# Editing a nanobody against the toxin HigB-2

HigB-2 is the toxin of a bacterial toxin–antitoxin pair. The site examined here comprised helices near both ends of its chain, together with neighbouring strands and loops.

The target sequence was: MVIVETSVFTRLVCQLMEDEQYRKLQLVLIDNPKAGAVIPGSGGLRKVRWNLAGQGKRGGLRVIYYWTGALNEIYMLYVYSKNVRSDLSREQLRQLKQVVMKWEQ

The starting nanobody sequence was: QVQLQESGGGLVQAGGSLRLSCAASGSISSGYVMGWYRQAPGKQRELVAVIWGDNPQYADSVKGRFTISRDNAKNTVYLQMDSLRPEDTAVYYCNAESLGGSGDDYWGQGTQVTVSS

The two are predicted to dock like this:
Amino acid sequence: MVIVETSVFTRLVCQLMEDEQYRKLQLVLIDNPKAGAVIPGSGGLRKVRWNLAGQGKRGGLRVIYYWTGALNEIYMLYVYSKNVRSDLSREQLRQLKQVVMKWEQ
Amino acid sequence: QVQLQESGGGLVQAGGSLRLSCAASGSISSGYVMGWYRQAPGKQRELVAVIWGDNPQYADSVKGRFTISRDNAKNTVYLQMDSLRPEDTAVYYCNAESLGGSGDDYWGQGTQVTVSS
């Protein structure tokens, strides 16, 4: 399983969770790439909720990713905290899907 | 191409406020994550805040004190900094990064913020 990160994701994940917590998230997705539900109408993008229990950085996180299936690649696209409206707009989801399509070329 | 120009930096007393502006020349589409970063002497550049659409996010050290916003009509991103502390002293840089491209990012020249005790 190969994990590929957008540069935006890399910068944000370093700010929003400790390295050990991110490693645990990676292991969860490697073991079960379907852990996040498919976002309806997104072309296969998935959202997983990640709670940092026992940490000072509370509020829960949302991770948007794409799993390629048989190609065994996970694209980590965006991460955000729950402190604002948690739903990405239809246009934002389309933009993330375009990132995936460009990378699959 | 996008060019970014910061303004609004300066010297301010602890507890005071400043508002930074980042004017973009060129089209900033909704596909850009806009952000503010800062670098104190001898330290690495660190994230302060980002905004994508209506989704702002903040470093823990500035939550509740700083507010990022954007005005699409003026092609400008703002950082409102309240309750400033001496540890906020740094050069503040504006950034625009395309979600679709590794290596497609743009940086301003920076504006100095100095918070006296």
């Amino acid at each position: 399983m190969v994990i590929v990160e957008t540069s935006v994701f890399t910068r944000l994940v370093c700010q929003l969770m400790e390295d050990e917590q991110y490693r645990k998230l990676q292991l969860v997705l490697i073991d079960n790439p379907k852990a996040g539900a498919v976002i309806p109408g997104s072309g296969g993008l998935r959202k997983v909720r990640w709670n940092l229990a026992g940490q000072g950085k509370r509020g829960g996180l949302r991770v948007i990713y794409y799993w390629t299936g048989a190609l065994n690649e996970i694209y980590m696209l965006y991460v955000y905290s729950k402190n604002v409206r948690s739903d990405l707009s239809r246009e934002q989801l389309r933009q993330l899907k375009q990132v995936v399509m460009k990378w699959e070329q | 191409q996008v060019q970014l120009q910061e303004s609004g930096g300066g010297l301010v007393q602890a507890g005071g406020s400043l508002r930074l502006s980042c004017a973009a020349s060129g089209s900033i589409s909704s596909g850009y994550v806009m952000g503010w970063y800062r670098q104190a002497p001898g330290k690495q550049r660190e994230l302060v805040a980002v905004i994508w659409g209506d989704n702002p996010q903040y470093a823990d050290s500035v939550k509740g004190r700083f507010t990022i916003s954007r005005d699409n009509a003026k092609n400008t991103v703002y950082l409102q900094m309240d309750s400033l502390r001496p540890e906020d002293t740094a050069v503040y840089y504006c950034n625009a990064e395309s979600l679709g491209g590794s290596g497609d990012d743009y940086w301003g020249q920076g504006t100095q913020v100095t918070v006296s005790s």

All structures and outcomes below were computed from models of the interface, not measured. Residues are numbered sequentially along each chain, rather than by an antibody scheme.

Initially, binder V33, V50, W52 and L99 covered a hydrophobic surface formed by target V8, L12, Y78, L88 and L96. Binder Y37, N95, E97 and D105 surrounded target R11, while binder Q57 engaged the target strand from Y78 to S81. Each design added edits to the baseline, the best nanobody so far, and was compared with it.

## S30Y and G53A

S30Y with G53A was predicted to be harmful. Tyrosine replaced a hydrogen bond to target Q95 with packing against E91 and Q95, while alanine pressed against target Q92. The added bulk may have suited this polar helix surface poorly.

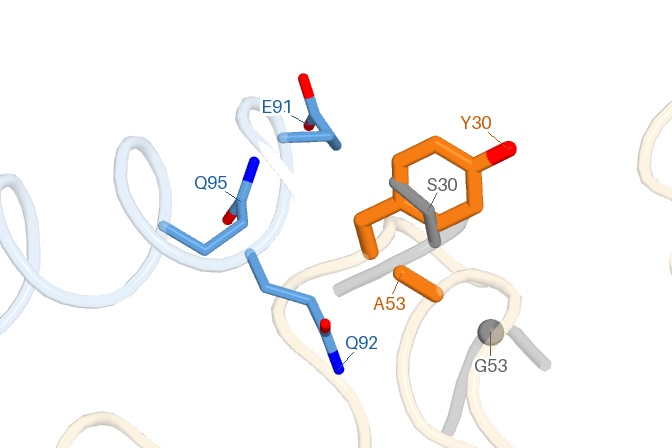
S30Y and G53A near target E91, Q92 and Q95, with old side chains gray, new ones orange and target residues blue. These views use one predicted model apiece and draw its polar contacts as dashes; only those that persist from model to model count as bonds in the text.

## V33S, D54Y and Q57M

These edits were predicted to be very harmful, and the new residues could not be placed reliably. Binder V33 had touched target V8, and binder Q57 had bonded to the target strand, making them likelier causes than D54, which had no stable partner.

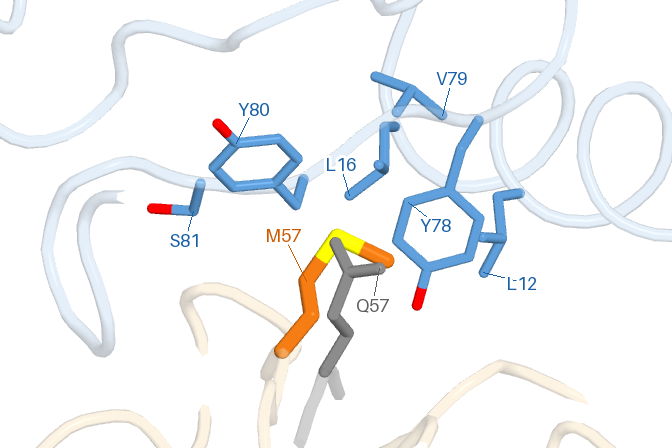
Q57M beside target L12, L16 and Y78 to S81.

## G31S and P56R

Predictions found G31S with P56R harmless, though without benefit. Serine moved closer to target Q95, and arginine only grazed target V84. Binder N55 gained contacts with target Y78, Y80 and L88, but the baseline stood.

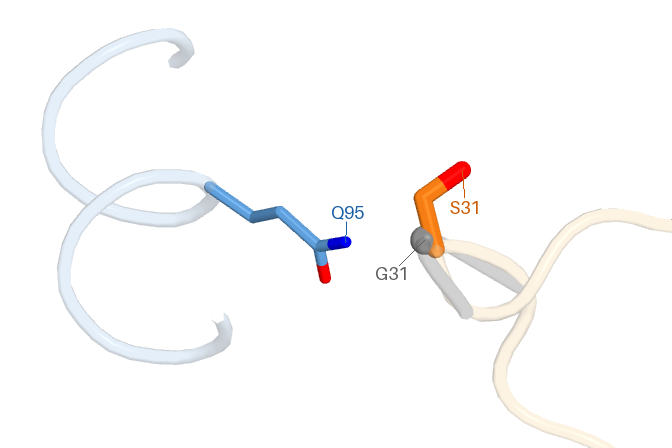
G31S beside target Q95.

## S30F and G53N

Pairing S30F with G53N was predicted to be harmful. Both new residues hydrogen-bonded to target Q95, phenylalanine through its backbone, so the contacts did not readily explain the decline.

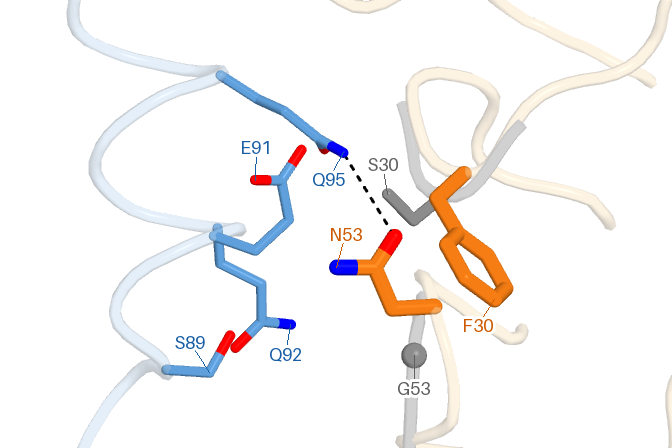
S30F and G53N near target S89, E91, Q92 and Q95.

## S30R, G31H and W52T

This combination was predicted to be severely harmful, leaving its placement uncertain. Binder W52 had spanned target Y78, L88, Q92 and L96. Threonine was probably too small to cover that surface, although the other edits may have contributed.

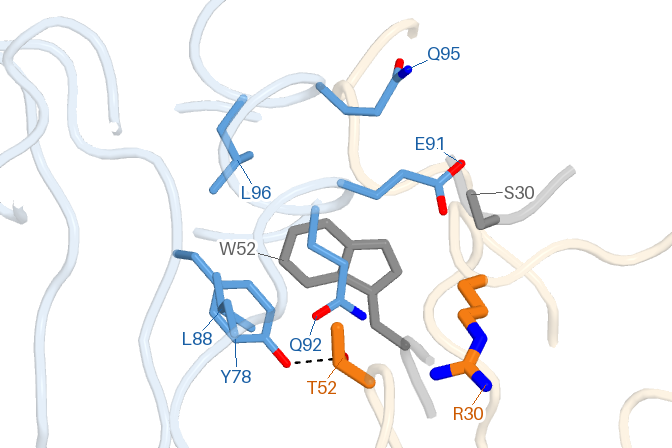
W52T and S30R near target Y78, L88, Q92, Q95 and L96.

## V33D and G100S

V33D with G100S was predicted to be very harmful. No reliable arrangement emerged, but replacing the valine against target V8 with a carboxylate would plausibly bury a charge on a nonpolar surface.

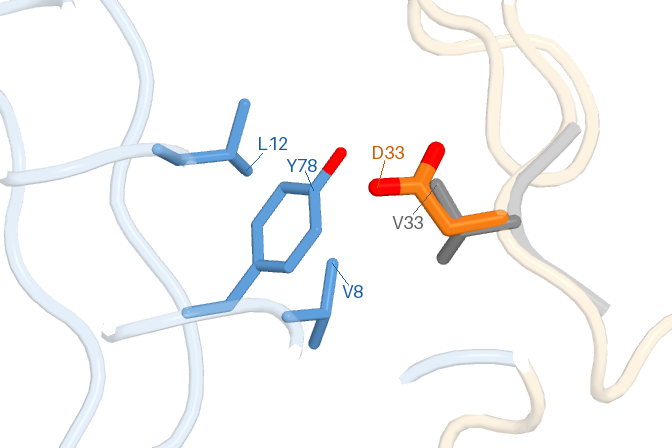
V33D beside target V8, L12 and Y78.

## L99F and G101V

Together, L99F and G101V were predicted to be helpful, and this design became the baseline. Phenylalanine kept leucine's contacts with target V8 and L96 and added T6 and Y78. Valine reached target W103, where glycine had lacked a steady partner. Either edit could have helped by burying more nonpolar surface.

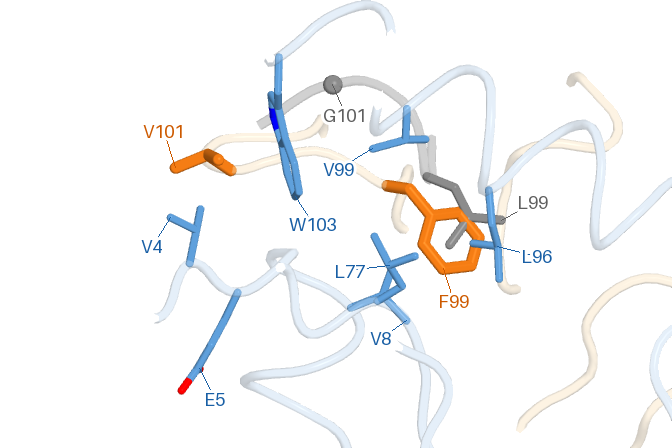
L99F and G101V among target V4, V8, L96, V99 and W103.

## S30G, D54Q and G100P

The prediction for these edits was strongly harmful. Binder G100 had formed backbone hydrogen bonds with target S7, whereas proline lay against target V99, and binder S98 also lost its bond to S7. Proline, rigid and lacking an amide hydrogen, may have disrupted the loop, though it was not tested alone.

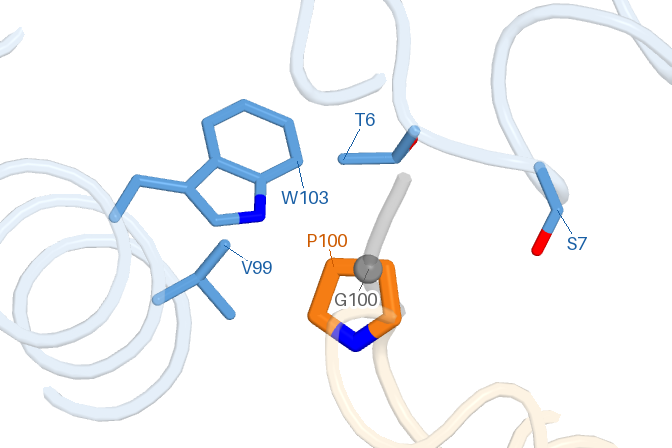
G100P near target T6, S7, V99 and W103.

## W52F and F99L

W52F with F99L was predicted to be harmless but was not retained. The smaller ring at binder position 52 still covered target Y78, Q92 and L96, while leucine gave up target T6, V8 and Y78. An aromatic ring apparently preserved much of tryptophan's role.

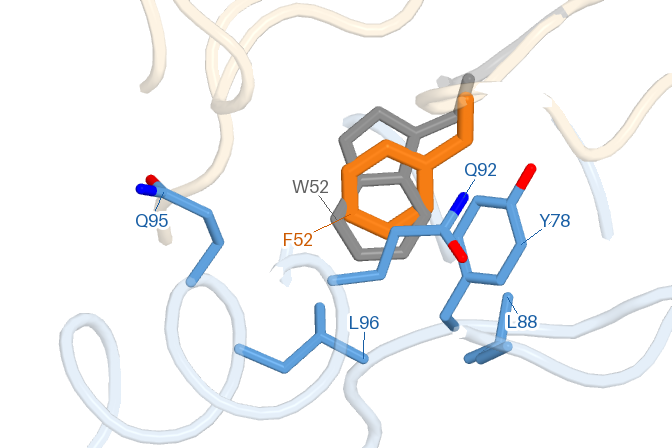
W52F among target Y78, L88, Q92, Q95 and L96.

## F99Y and D105S

These two edits were harmful in prediction. Tyrosine gained a hydrogen bond to the backbone of target L77, but serine reduced a salt bridge with target R11 to a hydrogen bond. Lost charge pairing, or the cost of burying a hydroxyl, may have outweighed the gain.

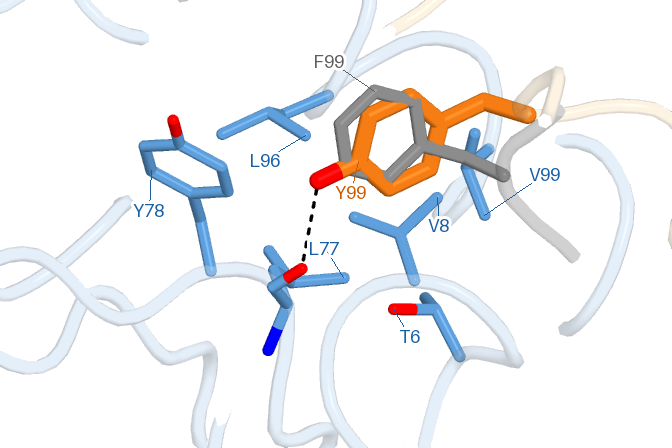
F99Y among target T6, V8, L77, L96 and V99.

## D54N and N95Y

D54N with N95Y was predicted to be harmless, leaving the baseline unchanged. Binder position 54 still only brushed target Q92. Tyrosine rested against target R11 instead of hydrogen-bonding to it, while binder Y37 gained such a bond, perhaps compensating.

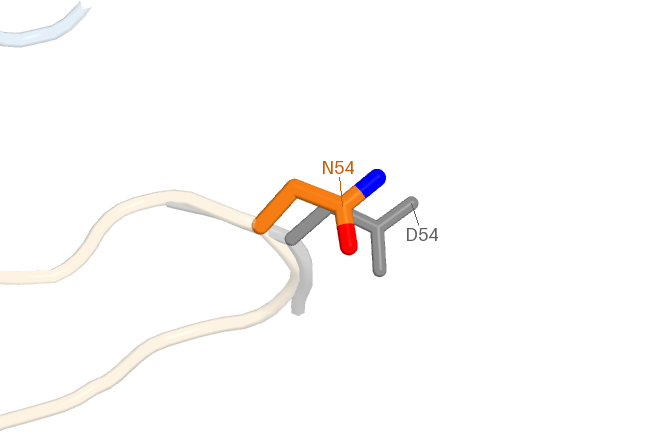
D54N, with no target residue close enough to be drawn.

## N55L, S98T and S102P

This trio was predicted to be helpful and was carried forward. Leucine exchanged contacts with target S86 and L88 for packing against V84. Threonine and proline scarcely met the target, but binder V101 reached target V4 and the binder G103 backbone bonded to target S7. Proline may have steadied a favorable loop shape, although no edit was isolated.

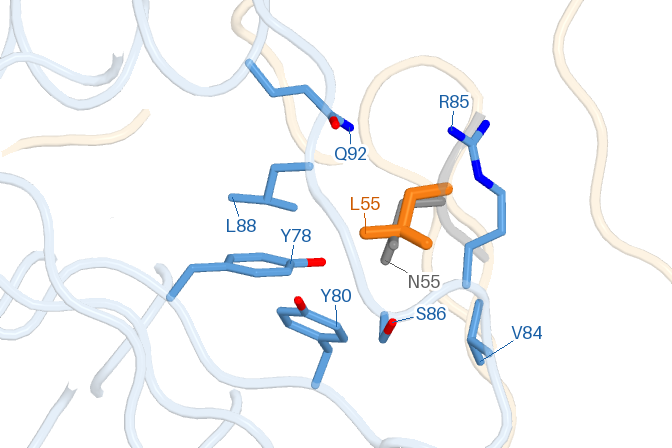
N55L near target Y80, V84, R85, S86 and L88.

## E97L and F99L

E97L with F99L was predicted to be helpful, giving a new baseline. Binder L97 still lay against target S7, V8 and R11, without glutamate's salt bridge, and binder L99 kept target V8 and L96. Leucine beside V8 may have been cheaper to bury than a charge, particularly as binder Y37 now hydrogen-bonded to target R11.

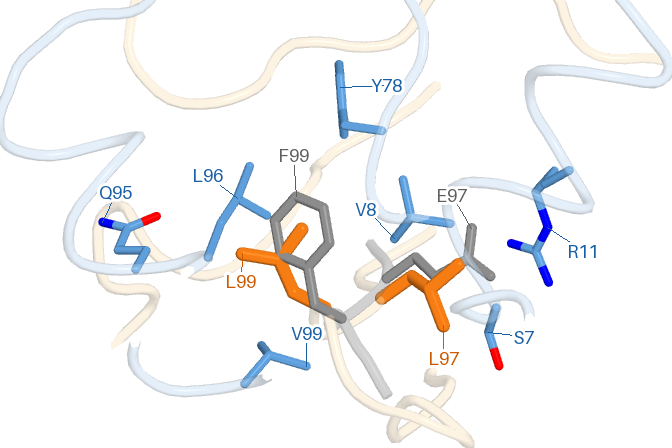
F99L and E97L near target S7, V8, R11 and L96.

## V50W and W52Y

Predictions rated V50W with W52Y harmless, and neither was kept. Tryptophan extended from target L12 to Q15 and L16, while tyrosine lost target L88 and L96 but added a hydrogen bond to the Q92 backbone. Gains and losses may have cancelled.

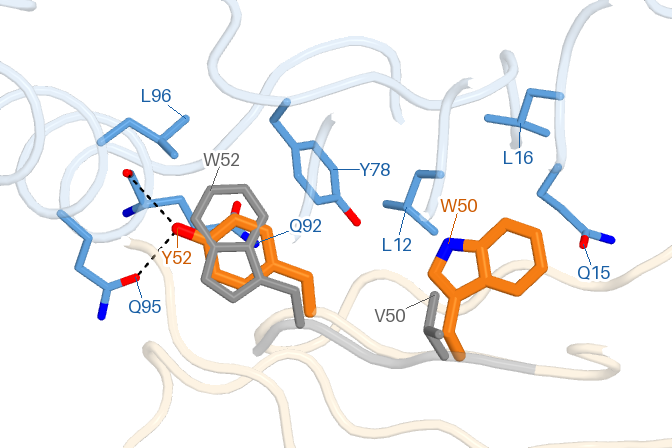
W52Y and V50W near target L12, Q15, L16, Y78 and Q92.

## V33G, G53F and P102I

These edits were predicted to be highly harmful. Glycine abandoned target V8, and binder W52 gained that contact while losing target L88, suggesting a rearranged core. New packing by phenylalanine on target Q92 and L96, and by isoleucine on target W103, did not compensate.

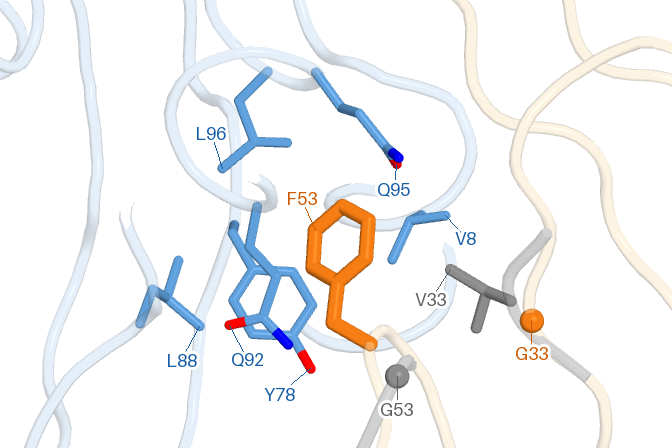
G53F and V33G near target V8, Y78, L88, Q92 and L96.

## Q57E and N95Y

Q57E with N95Y was predicted to be harmless, and the baseline remained. Glutamate traded target V79 and Y80 for L12 and L16 while still bonding to S81. Tyrosine preserved a hydrogen bond to target R11, so both positions appeared to keep a polar anchor.

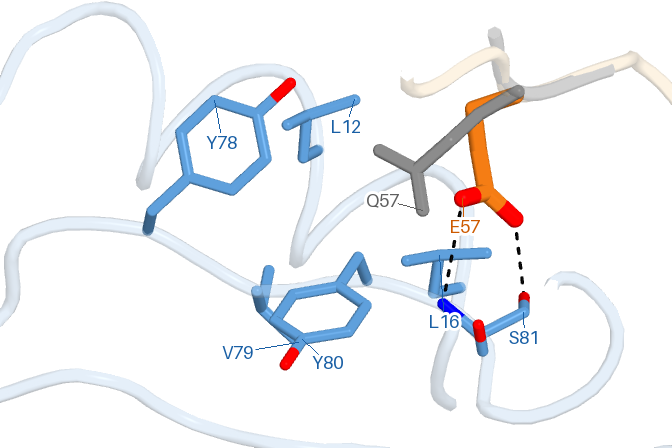
Q57E beside target L12, L16 and Y78 to S81.

## S29D and V33F

This pair was harmless in prediction but was not adopted. Binder position 29 stayed clear of the target, whereas phenylalanine reached beyond target V8 to L12 and Y78. There seemed to be room for a larger hydrophobic group, without evident reward.

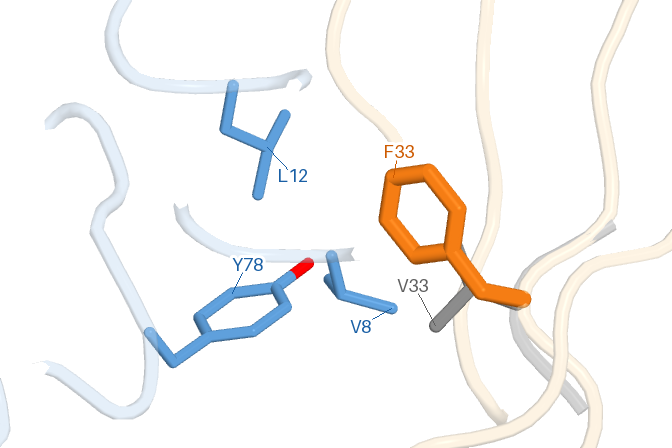
V33F beside target V8, L12 and Y78.

## W52V and P56Y

W52V with P56Y was predicted to be very harmful. Tryptophan's broad footprint shrank to a glancing contact with target Y78, and tyrosine loosened proline's contact with target V84. Binder D54 also lost its salt bridge to target R85, suggesting that the whole CDR2 loop had become poorly seated.

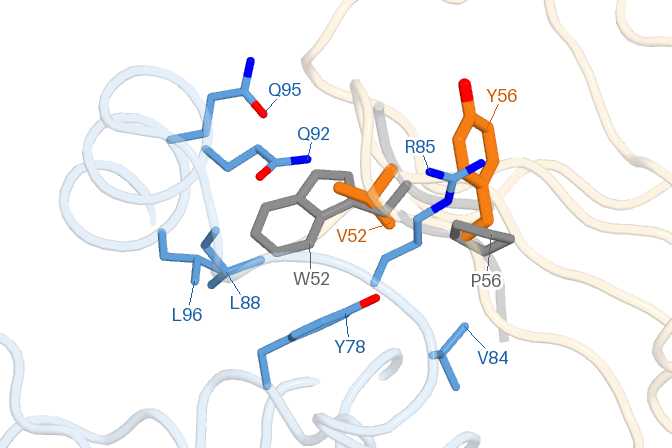
W52V and P56Y near target Y78, V84, R85, L88 and L96.

## L97E, T98S and P102S

Restoring these starting residues was predicted to be harmful. Glutamate regained its salt bridge with target R11, but binder Y37 lost its hydrogen bond there, and binder L99 and V101 left target V8 and T6, respectively. The charge pair apparently did not repay the lost contacts.

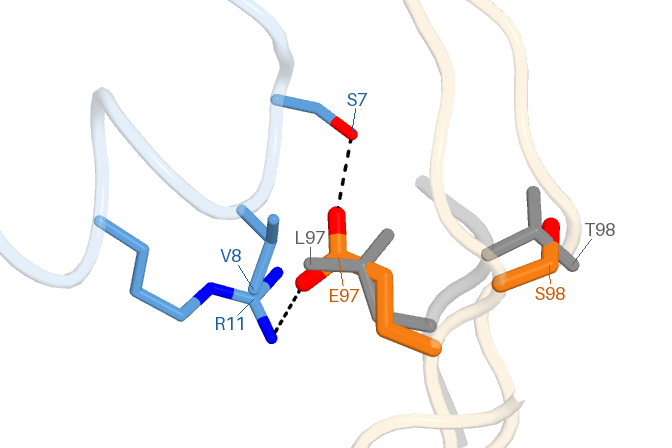
L97E and T98S beside target S7, V8 and R11.

## The combined edits: N55L, E97L, S98T, G101V and S102P

The best design was the baseline established by E97L and F99L, the latter having restored the original leucine. Its predicted interface was far better than the starting one.

Its sequence was: QVQLQESGGGLVQAGGSLRLSCAASGSISSGYVMGWYRQAPGKQRELVAVIWGDLPQYADSVKGRFTISRDNAKNTVYLQMDSLRPEDTAVYYCNALTLGVPGDDYWGQGTQVTVSS

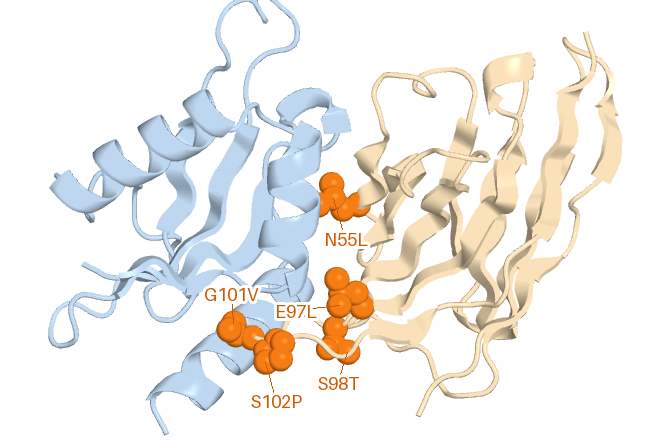
The final complex, with the target pale blue, the binder pale orange and side chains differing from the start as orange spheres.

## What the target favored in a binder

The predictions favored a hydrophobic core with polar contacts around it, although edits always came in groups, so individual preferences remain inferences. Binder position 52 called for an aromatic ring against target Y78 and Q92, and position 33 for a hydrophobic side chain against target V8. In the binder's CDR3, leucine suited position 97, leucine or phenylalanine suited 99, and V101 reached target V4, T6 and W103. Binder T98 and P102 may have shaped that loop, while binder L55 added packing around target V84.

Among polar contacts, the best design kept binder Y37, N95 and D105 around target R11, and binder Q57 along the target strand, where glutamate was also tolerated. The backbones of binder G100 and G103 held target S7.

The predictions disfavored designs with small side chains at binder position 52, glycine or polar residues at 33, or replacements of binder S30, G53, G100 or D105. Extra contacts did not reliably help, and at binder position 97 the favored designs used nonpolar packing in place of a salt bridge.